Side-chain swaps in a minibinder against a fungal DUF427 protein

The target is a DUF427 domain-containing protein from leotiomyceta, possibly a single domain of it: MSTTAATASKPTLNPRTFPRPPLCEPTARHLQIKWNDHTIAETSSAYWVLETHHPPTYYLPPSSLKIPLQKTSNSSFCEWKGRATYYAVQKPGGEKEGEGEVVRNRIWSYESPTKGFEALRGYLSFYAGPWDCYVDGEKVEPQPGDFYGGWMTSDIERSTVKGGPGTWGW

The starting design is a 76-residue minibinder: GATDEQIEIAMKLLGIEDRDLARIILETFAALRKYAKTGEPPPIPYVSSNPKDWKRLFETDEDFKEFVKLADELNQ

Structure prediction before any mutation:
């Protein structure tokens, strides 16, 4: 007698089939970012960007931020979305104001996004650390190599995303 | 960082007059090429990019090839 139970599983994401140019659309997934036992951002009103061989990158509305950010002098260019602006943030929960580690350039935004990405204007995206990121309560892992800022979750096969050895042409 | 001469060459190859944007495009592309060759991430953060898709920013294949040379010189 087969004991094949109907396996209830999340819809599987397949970055191999994600488009270029990337797709930008709203996501209803609940996002939470925690650092030193403080929630620093939380929302169910984000956008995600889906691009070939990347796990989703999430873009959170500025209203979801619970701590201040400061722009850094760093910039980079995305061939699809335009110029990225980067931010610094100070670890919360220090004994005195201004205490705590400052992390730079692991948060970015597009202040002048290109056509097709206007919805992202001013939205913030985060690398998967040093803070703890959660998607619908699931702890996120960084995209392999921790160079690209996509968020790995269990609904994504690691073999489909770039960042590891031999994937630079992807 | 990129020299004034390198930035001016980048502006010409990209067909843009915004020096700051040309510098940012050149330096980002150079960082991506260096990472692809060495496997060592640069100290700058990155947003999604595929070096093959950058060709579309240029009018001709020759301009893109010259831009690649420029980026590789920046990395030396």

The site spans strands and loops of the target. The binder's second helix lies against target F77 and reaches F147 and W168. The following loop runs past target Y86, W108 and Y127, and the third helix meets target R20, E79 and W80. All structures and binding outcomes here are computed predictions, and none comes from an assay. Each mutant carries one swap in the binder and is compared with the reference, the best design up to that point.

According to the prediction, V47P makes the binder no better or worse at holding the target. In the binder's loop, valine touches target W108. Proline keeps that contact and adds target Y86, while binder P45 loses Y86 and binder Y46 loses target Y148. The changes may cancel, and the starting design remains the reference.

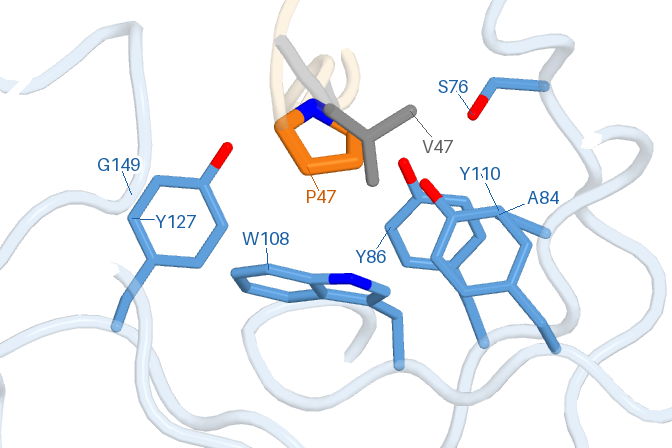
V47P near target Y86, W108 and Y127, with the old side chain in gray, the new one in orange and target residues in blue. Each close-up shows one of several predicted models, with close polar atoms joined by dashes; the discussion ignores those that don't recur across predictions.

Predicted binding by the D20G mutant trails that of the reference. The aspartate, in the second helix, forms a salt bridge with target R83, whereas glycine makes no lasting contact. The lost charge pair may contribute, as may glycine's tendency to loosen helices.

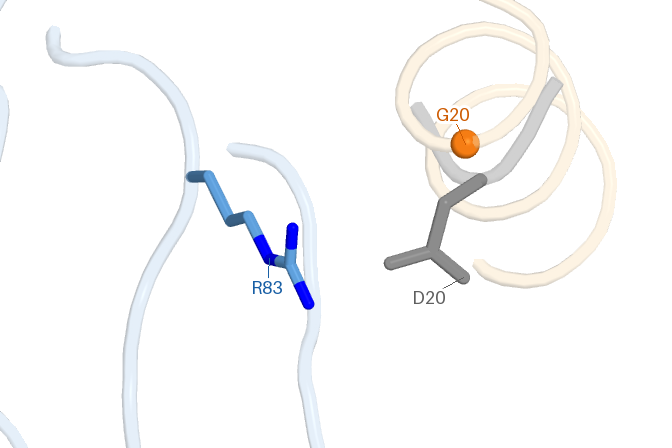
D20G beside target R83.

Under I25W, the interface is expected to become much weaker. Isoleucine in the second helix rests against target F77, but with tryptophan no reliable bound arrangement emerges. The large indole ring probably cannot fit there.

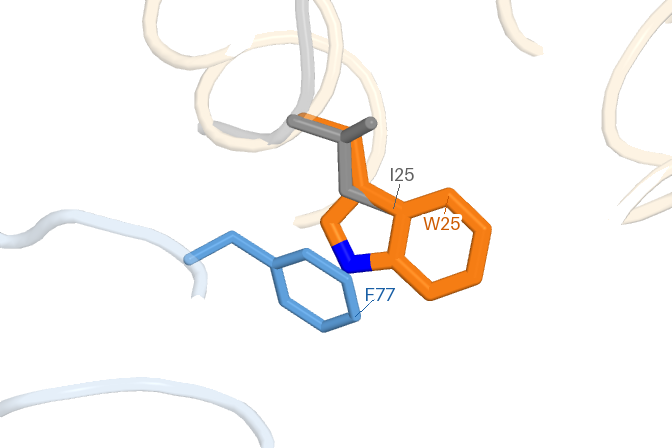
I25W beside target F77.

In the prediction, P41K makes the binder better at holding the target. The loop proline only grazes target F147. Lysine lies against that ring and hydrogen bonds to the backbone of target G145, a plausible use of both its long hydrocarbon stem and its amino tip. This mutant becomes the reference.

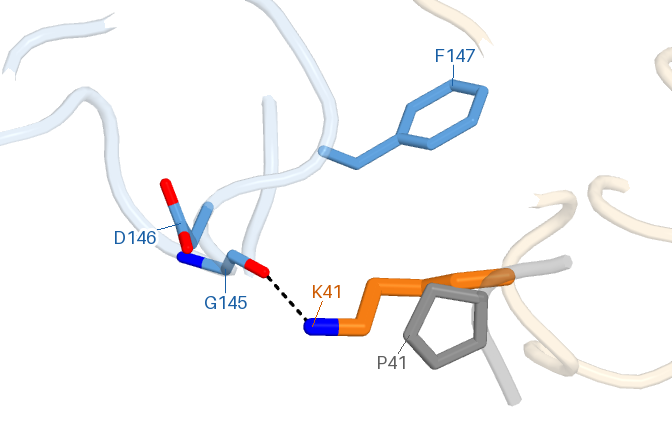
P41K with target G145, D146 and F147.

Modelled binding by the I25V mutant resembles that of the reference. Valine touches target F77 as isoleucine does, and binder S48 gains a contact with target C78. Isoleucine's extra carbon appears dispensable, but the swap is not retained.

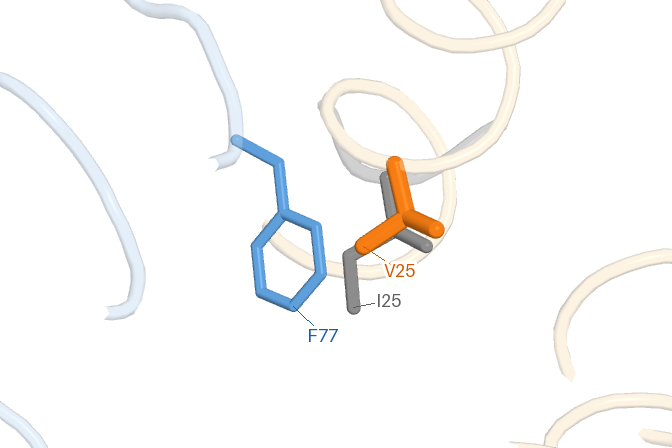
I25V beside target F77.

With S49L, the computed interface becomes weaker. In the reference, this loop serine only brushes target R20, Y148 and K162. Leucine contacts target C78 and hydrogen bonds to K162 through its backbone, while binder V47 gains target Y127. These gains do not explain the decline, though a bulky nonpolar group may suit this partly charged area poorly.

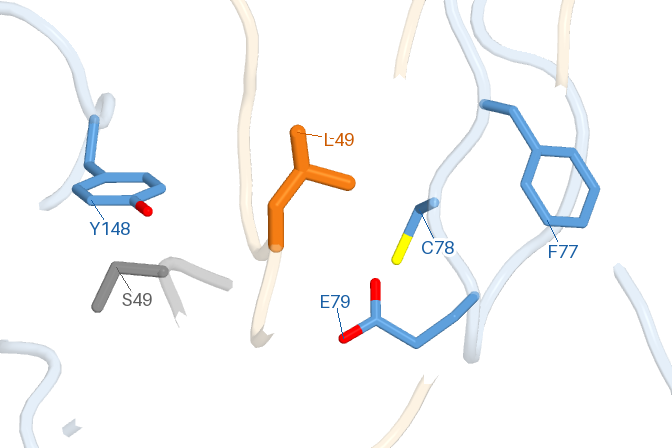
S49L near target F77, C78, E79 and Y148, with the old binder superimposed on the new complex.

I24D is predicted to make the binder worse at holding the target. Isoleucine in the second helix covers target S75, S76, F77 and R83. Aspartate hydrogen bonds to S75 and forms a salt bridge with R83, but gives up S76 and F77. Binder D18 also pairs with R83, while binder D20 lets it go. The new polar contacts apparently cannot replace the nonpolar cover.

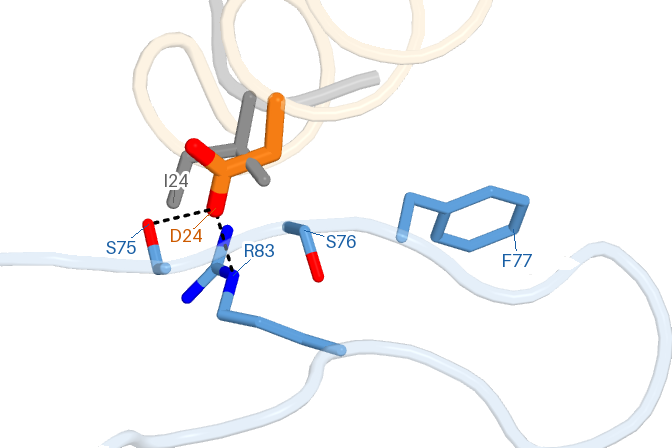
I24D with target S75, S76, F77 and R83.

Expected binding by I25W, now on the P41K background, falls far behind that of the reference. Isoleucine's contact with target F77 again gives way to a complex that cannot be modelled with confidence, consistent with a lack of room.

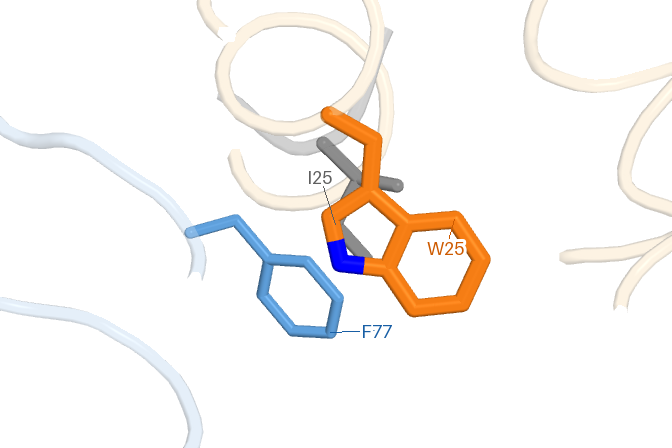
I25W next to target F77.

Under Y46Q, the predicted interface is neither stronger nor weaker. The loop tyrosine lies against target F147, while glutamine drops that contact and makes a backbone hydrogen bond to target Y127. An aromatic ring seems unnecessary here, although the reference keeps its tyrosine.

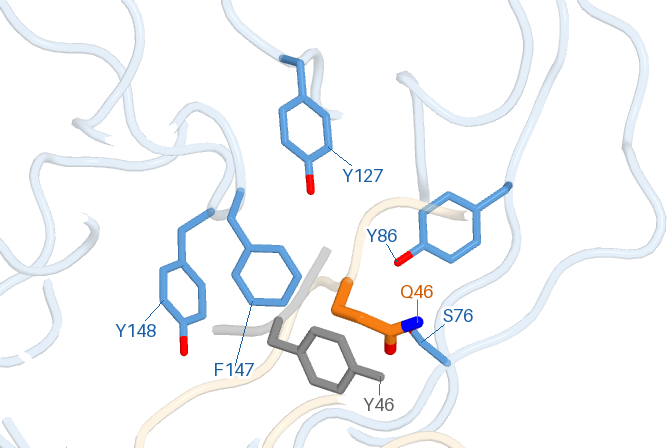
Y46Q among target S76, Y86, Y127, F147 and Y148.

By the prediction, Y35L leaves the binder about as good at holding the target. Tyrosine in the second helix contacts target F147, and leucine contacts both F147 and target W168. Either hydrophobic side chain seems to serve against these rings, and the reference is unchanged.

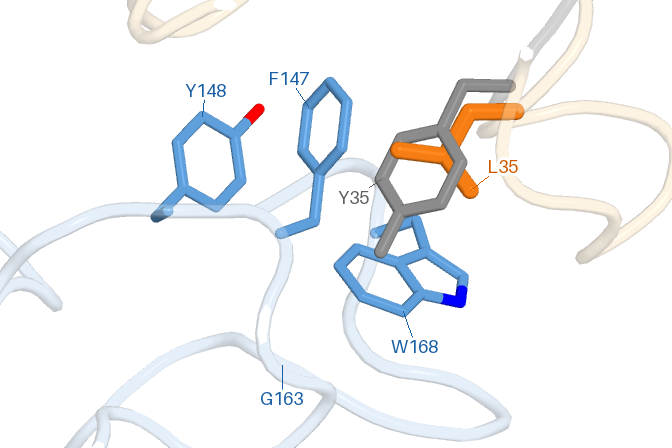
Y35L near target F147, Y148 and W168.

Computed binding by the I25A mutant surpasses that of the reference. Alanine still touches target F77. Elsewhere, binder I44 gains target N74, binder P51 gains target W168 and binder L57 gains target E79. The salt bridge from binder D20 to target R83 disappears, so it is not essential. Given the valine and tryptophan results, a small side chain here may let the binder settle more favorably around F77. P41K/I25A becomes the reference.

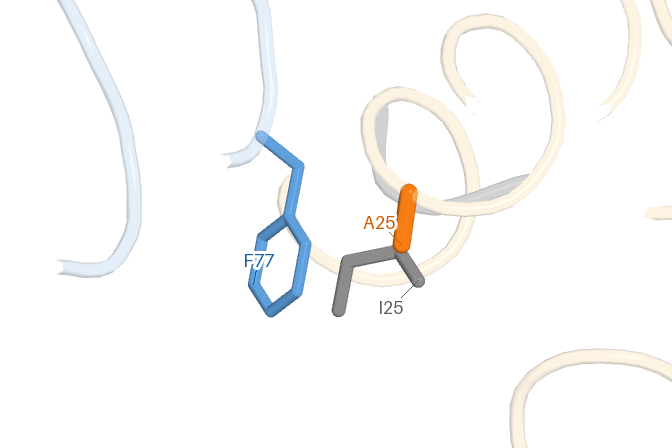
I25A beside target F77.

With V47P on this background, the interface is expected to become stronger. Proline keeps valine's contact with target W108 and adds a hydrogen bond between its backbone and that of target G149. Binder I44, P45 and S48 gain target Y86, F147 and H54, respectively, although binder S49 and N50 lose hydrogen bonds and P51 leaves target W168. Proline may hold the loop in a useful shape. Since the same swap is neutral in the starting design, its benefit seems to depend on the earlier swaps. P41K/I25A/V47P becomes the reference.

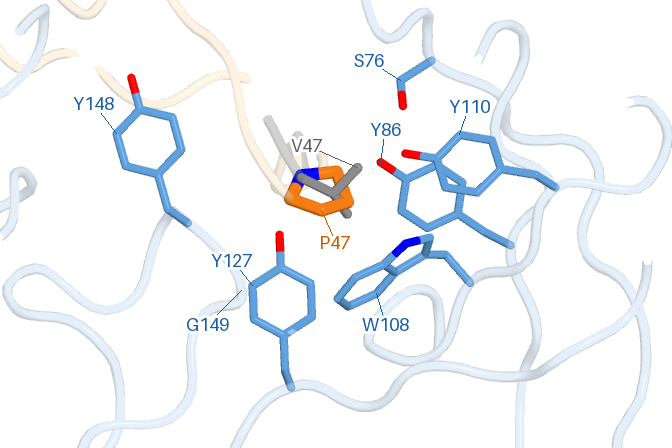
V47P near target Y86, W108, Y127 and G149.

According to the prediction, T38M makes the binder much worse at holding the target. Threonine in the second helix just reaches target W168, and methionine finds no stable partner. Binder Y35 loses target F147, binder I44 loses target Y86 and binder Y46 loses its backbone bond to target Y127, though binder P47 picks up Y86 and Y127. The damage is probably indirect, through a shift of the helix end and loop.

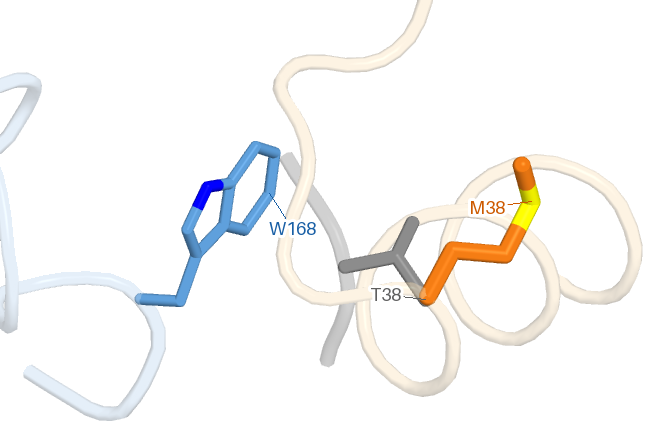
T38M beside target W168.

Predicted binding by the R56G mutant falls short of that of the reference. Arginine in the third helix hydrogen bonds to the backbone of target E79 and lies against target W80, and glycine does neither. Binder D53 also comes close to the like-charged target E51. A long, positive side chain seems well suited to this acidic and aromatic patch.

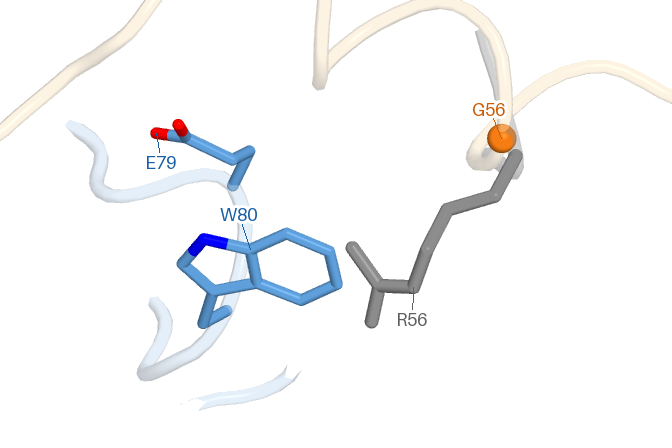
R56G with target E79 and W80.

Under L57Q, the modelled interface becomes much weaker. Leucine in the third helix contacts target F77 and E79. Glutamine still touches F77 and hydrogen bonds to the E79 backbone, but binder P45 loses target F147 and binder S48 loses target E51 and H54. The new bond may not repay the cost of placing a polar amide beside the F77 ring.

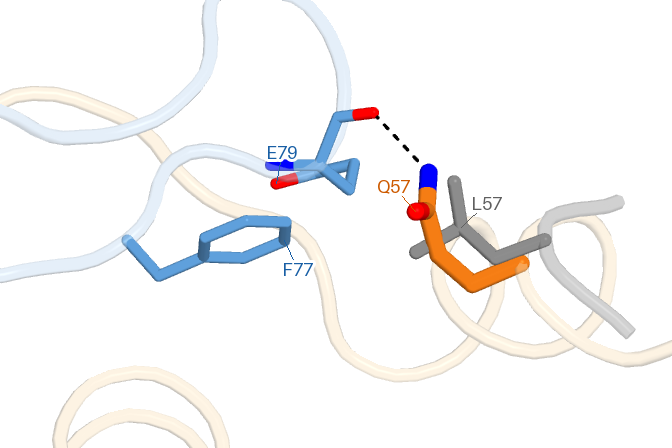
L57Q with target F77 and E79.

K41A is predicted to make the binder much worse at holding the target. Lysine's hydrogen bond to the backbone of target G145 disappears, and alanine scarcely reaches target F147. Further along the loop, binder S49 trades backbone bonds to target H54 and K162 for bonds to target E79 and Y148. Both proline and alanine fare worse than lysine, suggesting that reach and a hydrogen bond donor matter here.

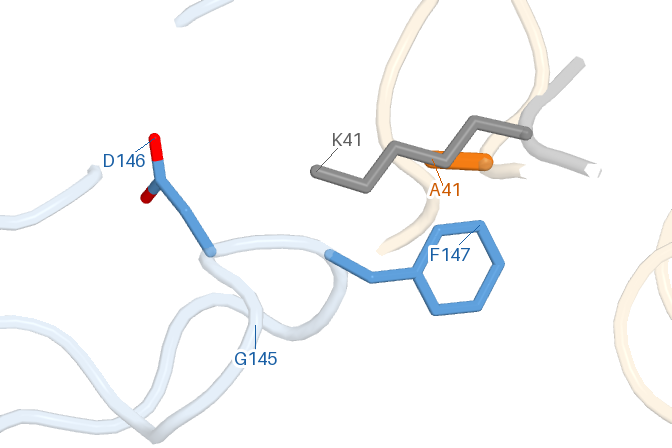
K41A with target G145, D146 and F147.

Computed binding by the I44P mutant trails that of the reference. The loop isoleucine contacts target N74, Y86 and N105, while proline keeps only the asparagines. Binder P45 also loses target F147, and binder S48 and S49 lose target H54. Proline may lack the reach to meet Y86, or may bend the loop unfavorably.

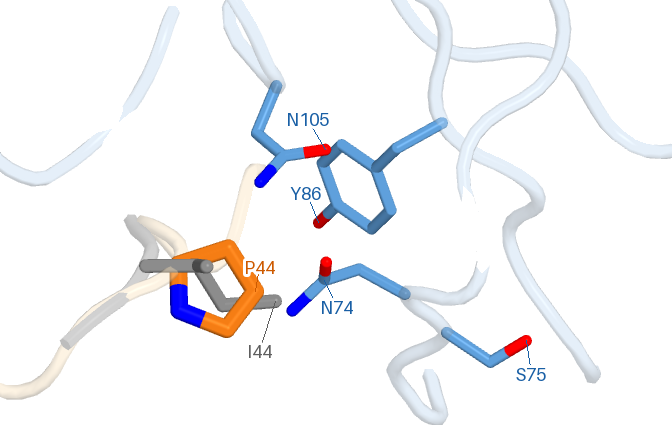
I44P near target N74, S75, Y86 and N105.

The best design overall is P41K/I25A/V47P, with a confidently modelled interface and much better predicted binding than the starting design: GATDEQIEIAMKLLGIEDRDLARIALETFAALRKYAKTGEKPPIPYPSSNPKDWKRLFETDEDFKEFVKLADELNQ

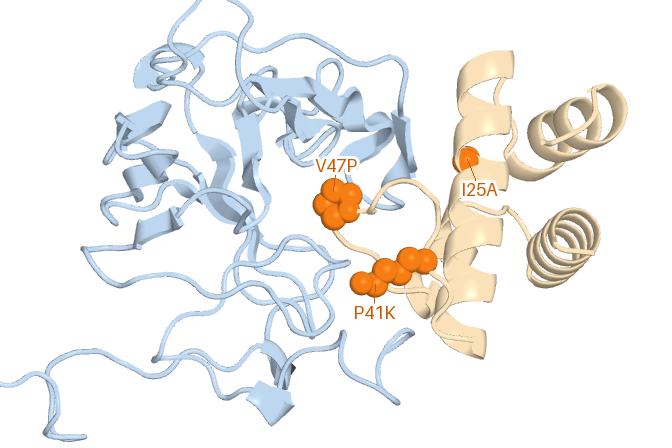
The final complex, with the target in pale blue, the binder in pale orange and the side chains that differ from the start as orange spheres.

The predictions favor a close, nonpolar fit around target F77, with isoleucine at binder position 24, leucine at 57 and a small alanine at 25. At target F147 and G145, they favor lysine at binder position 41, which offers both hydrocarbon surface and a hydrogen bond. In the binder's loop, they favor isoleucine at 44 against target Y86 and, with K41 and A25 present, proline at 47 against target W108. Arginine at binder position 56 suits target E79 and W80. Binder positions 35 and 46 are more forgiving, accepting leucine and glutamine, respectively. The swaps predicted to be worth avoiding are tryptophan at 25, polar replacements at 24 or 57, larger hydrophobic residues at 38 or 49, alanine at 41, proline at 44 and glycine at 20 or 56.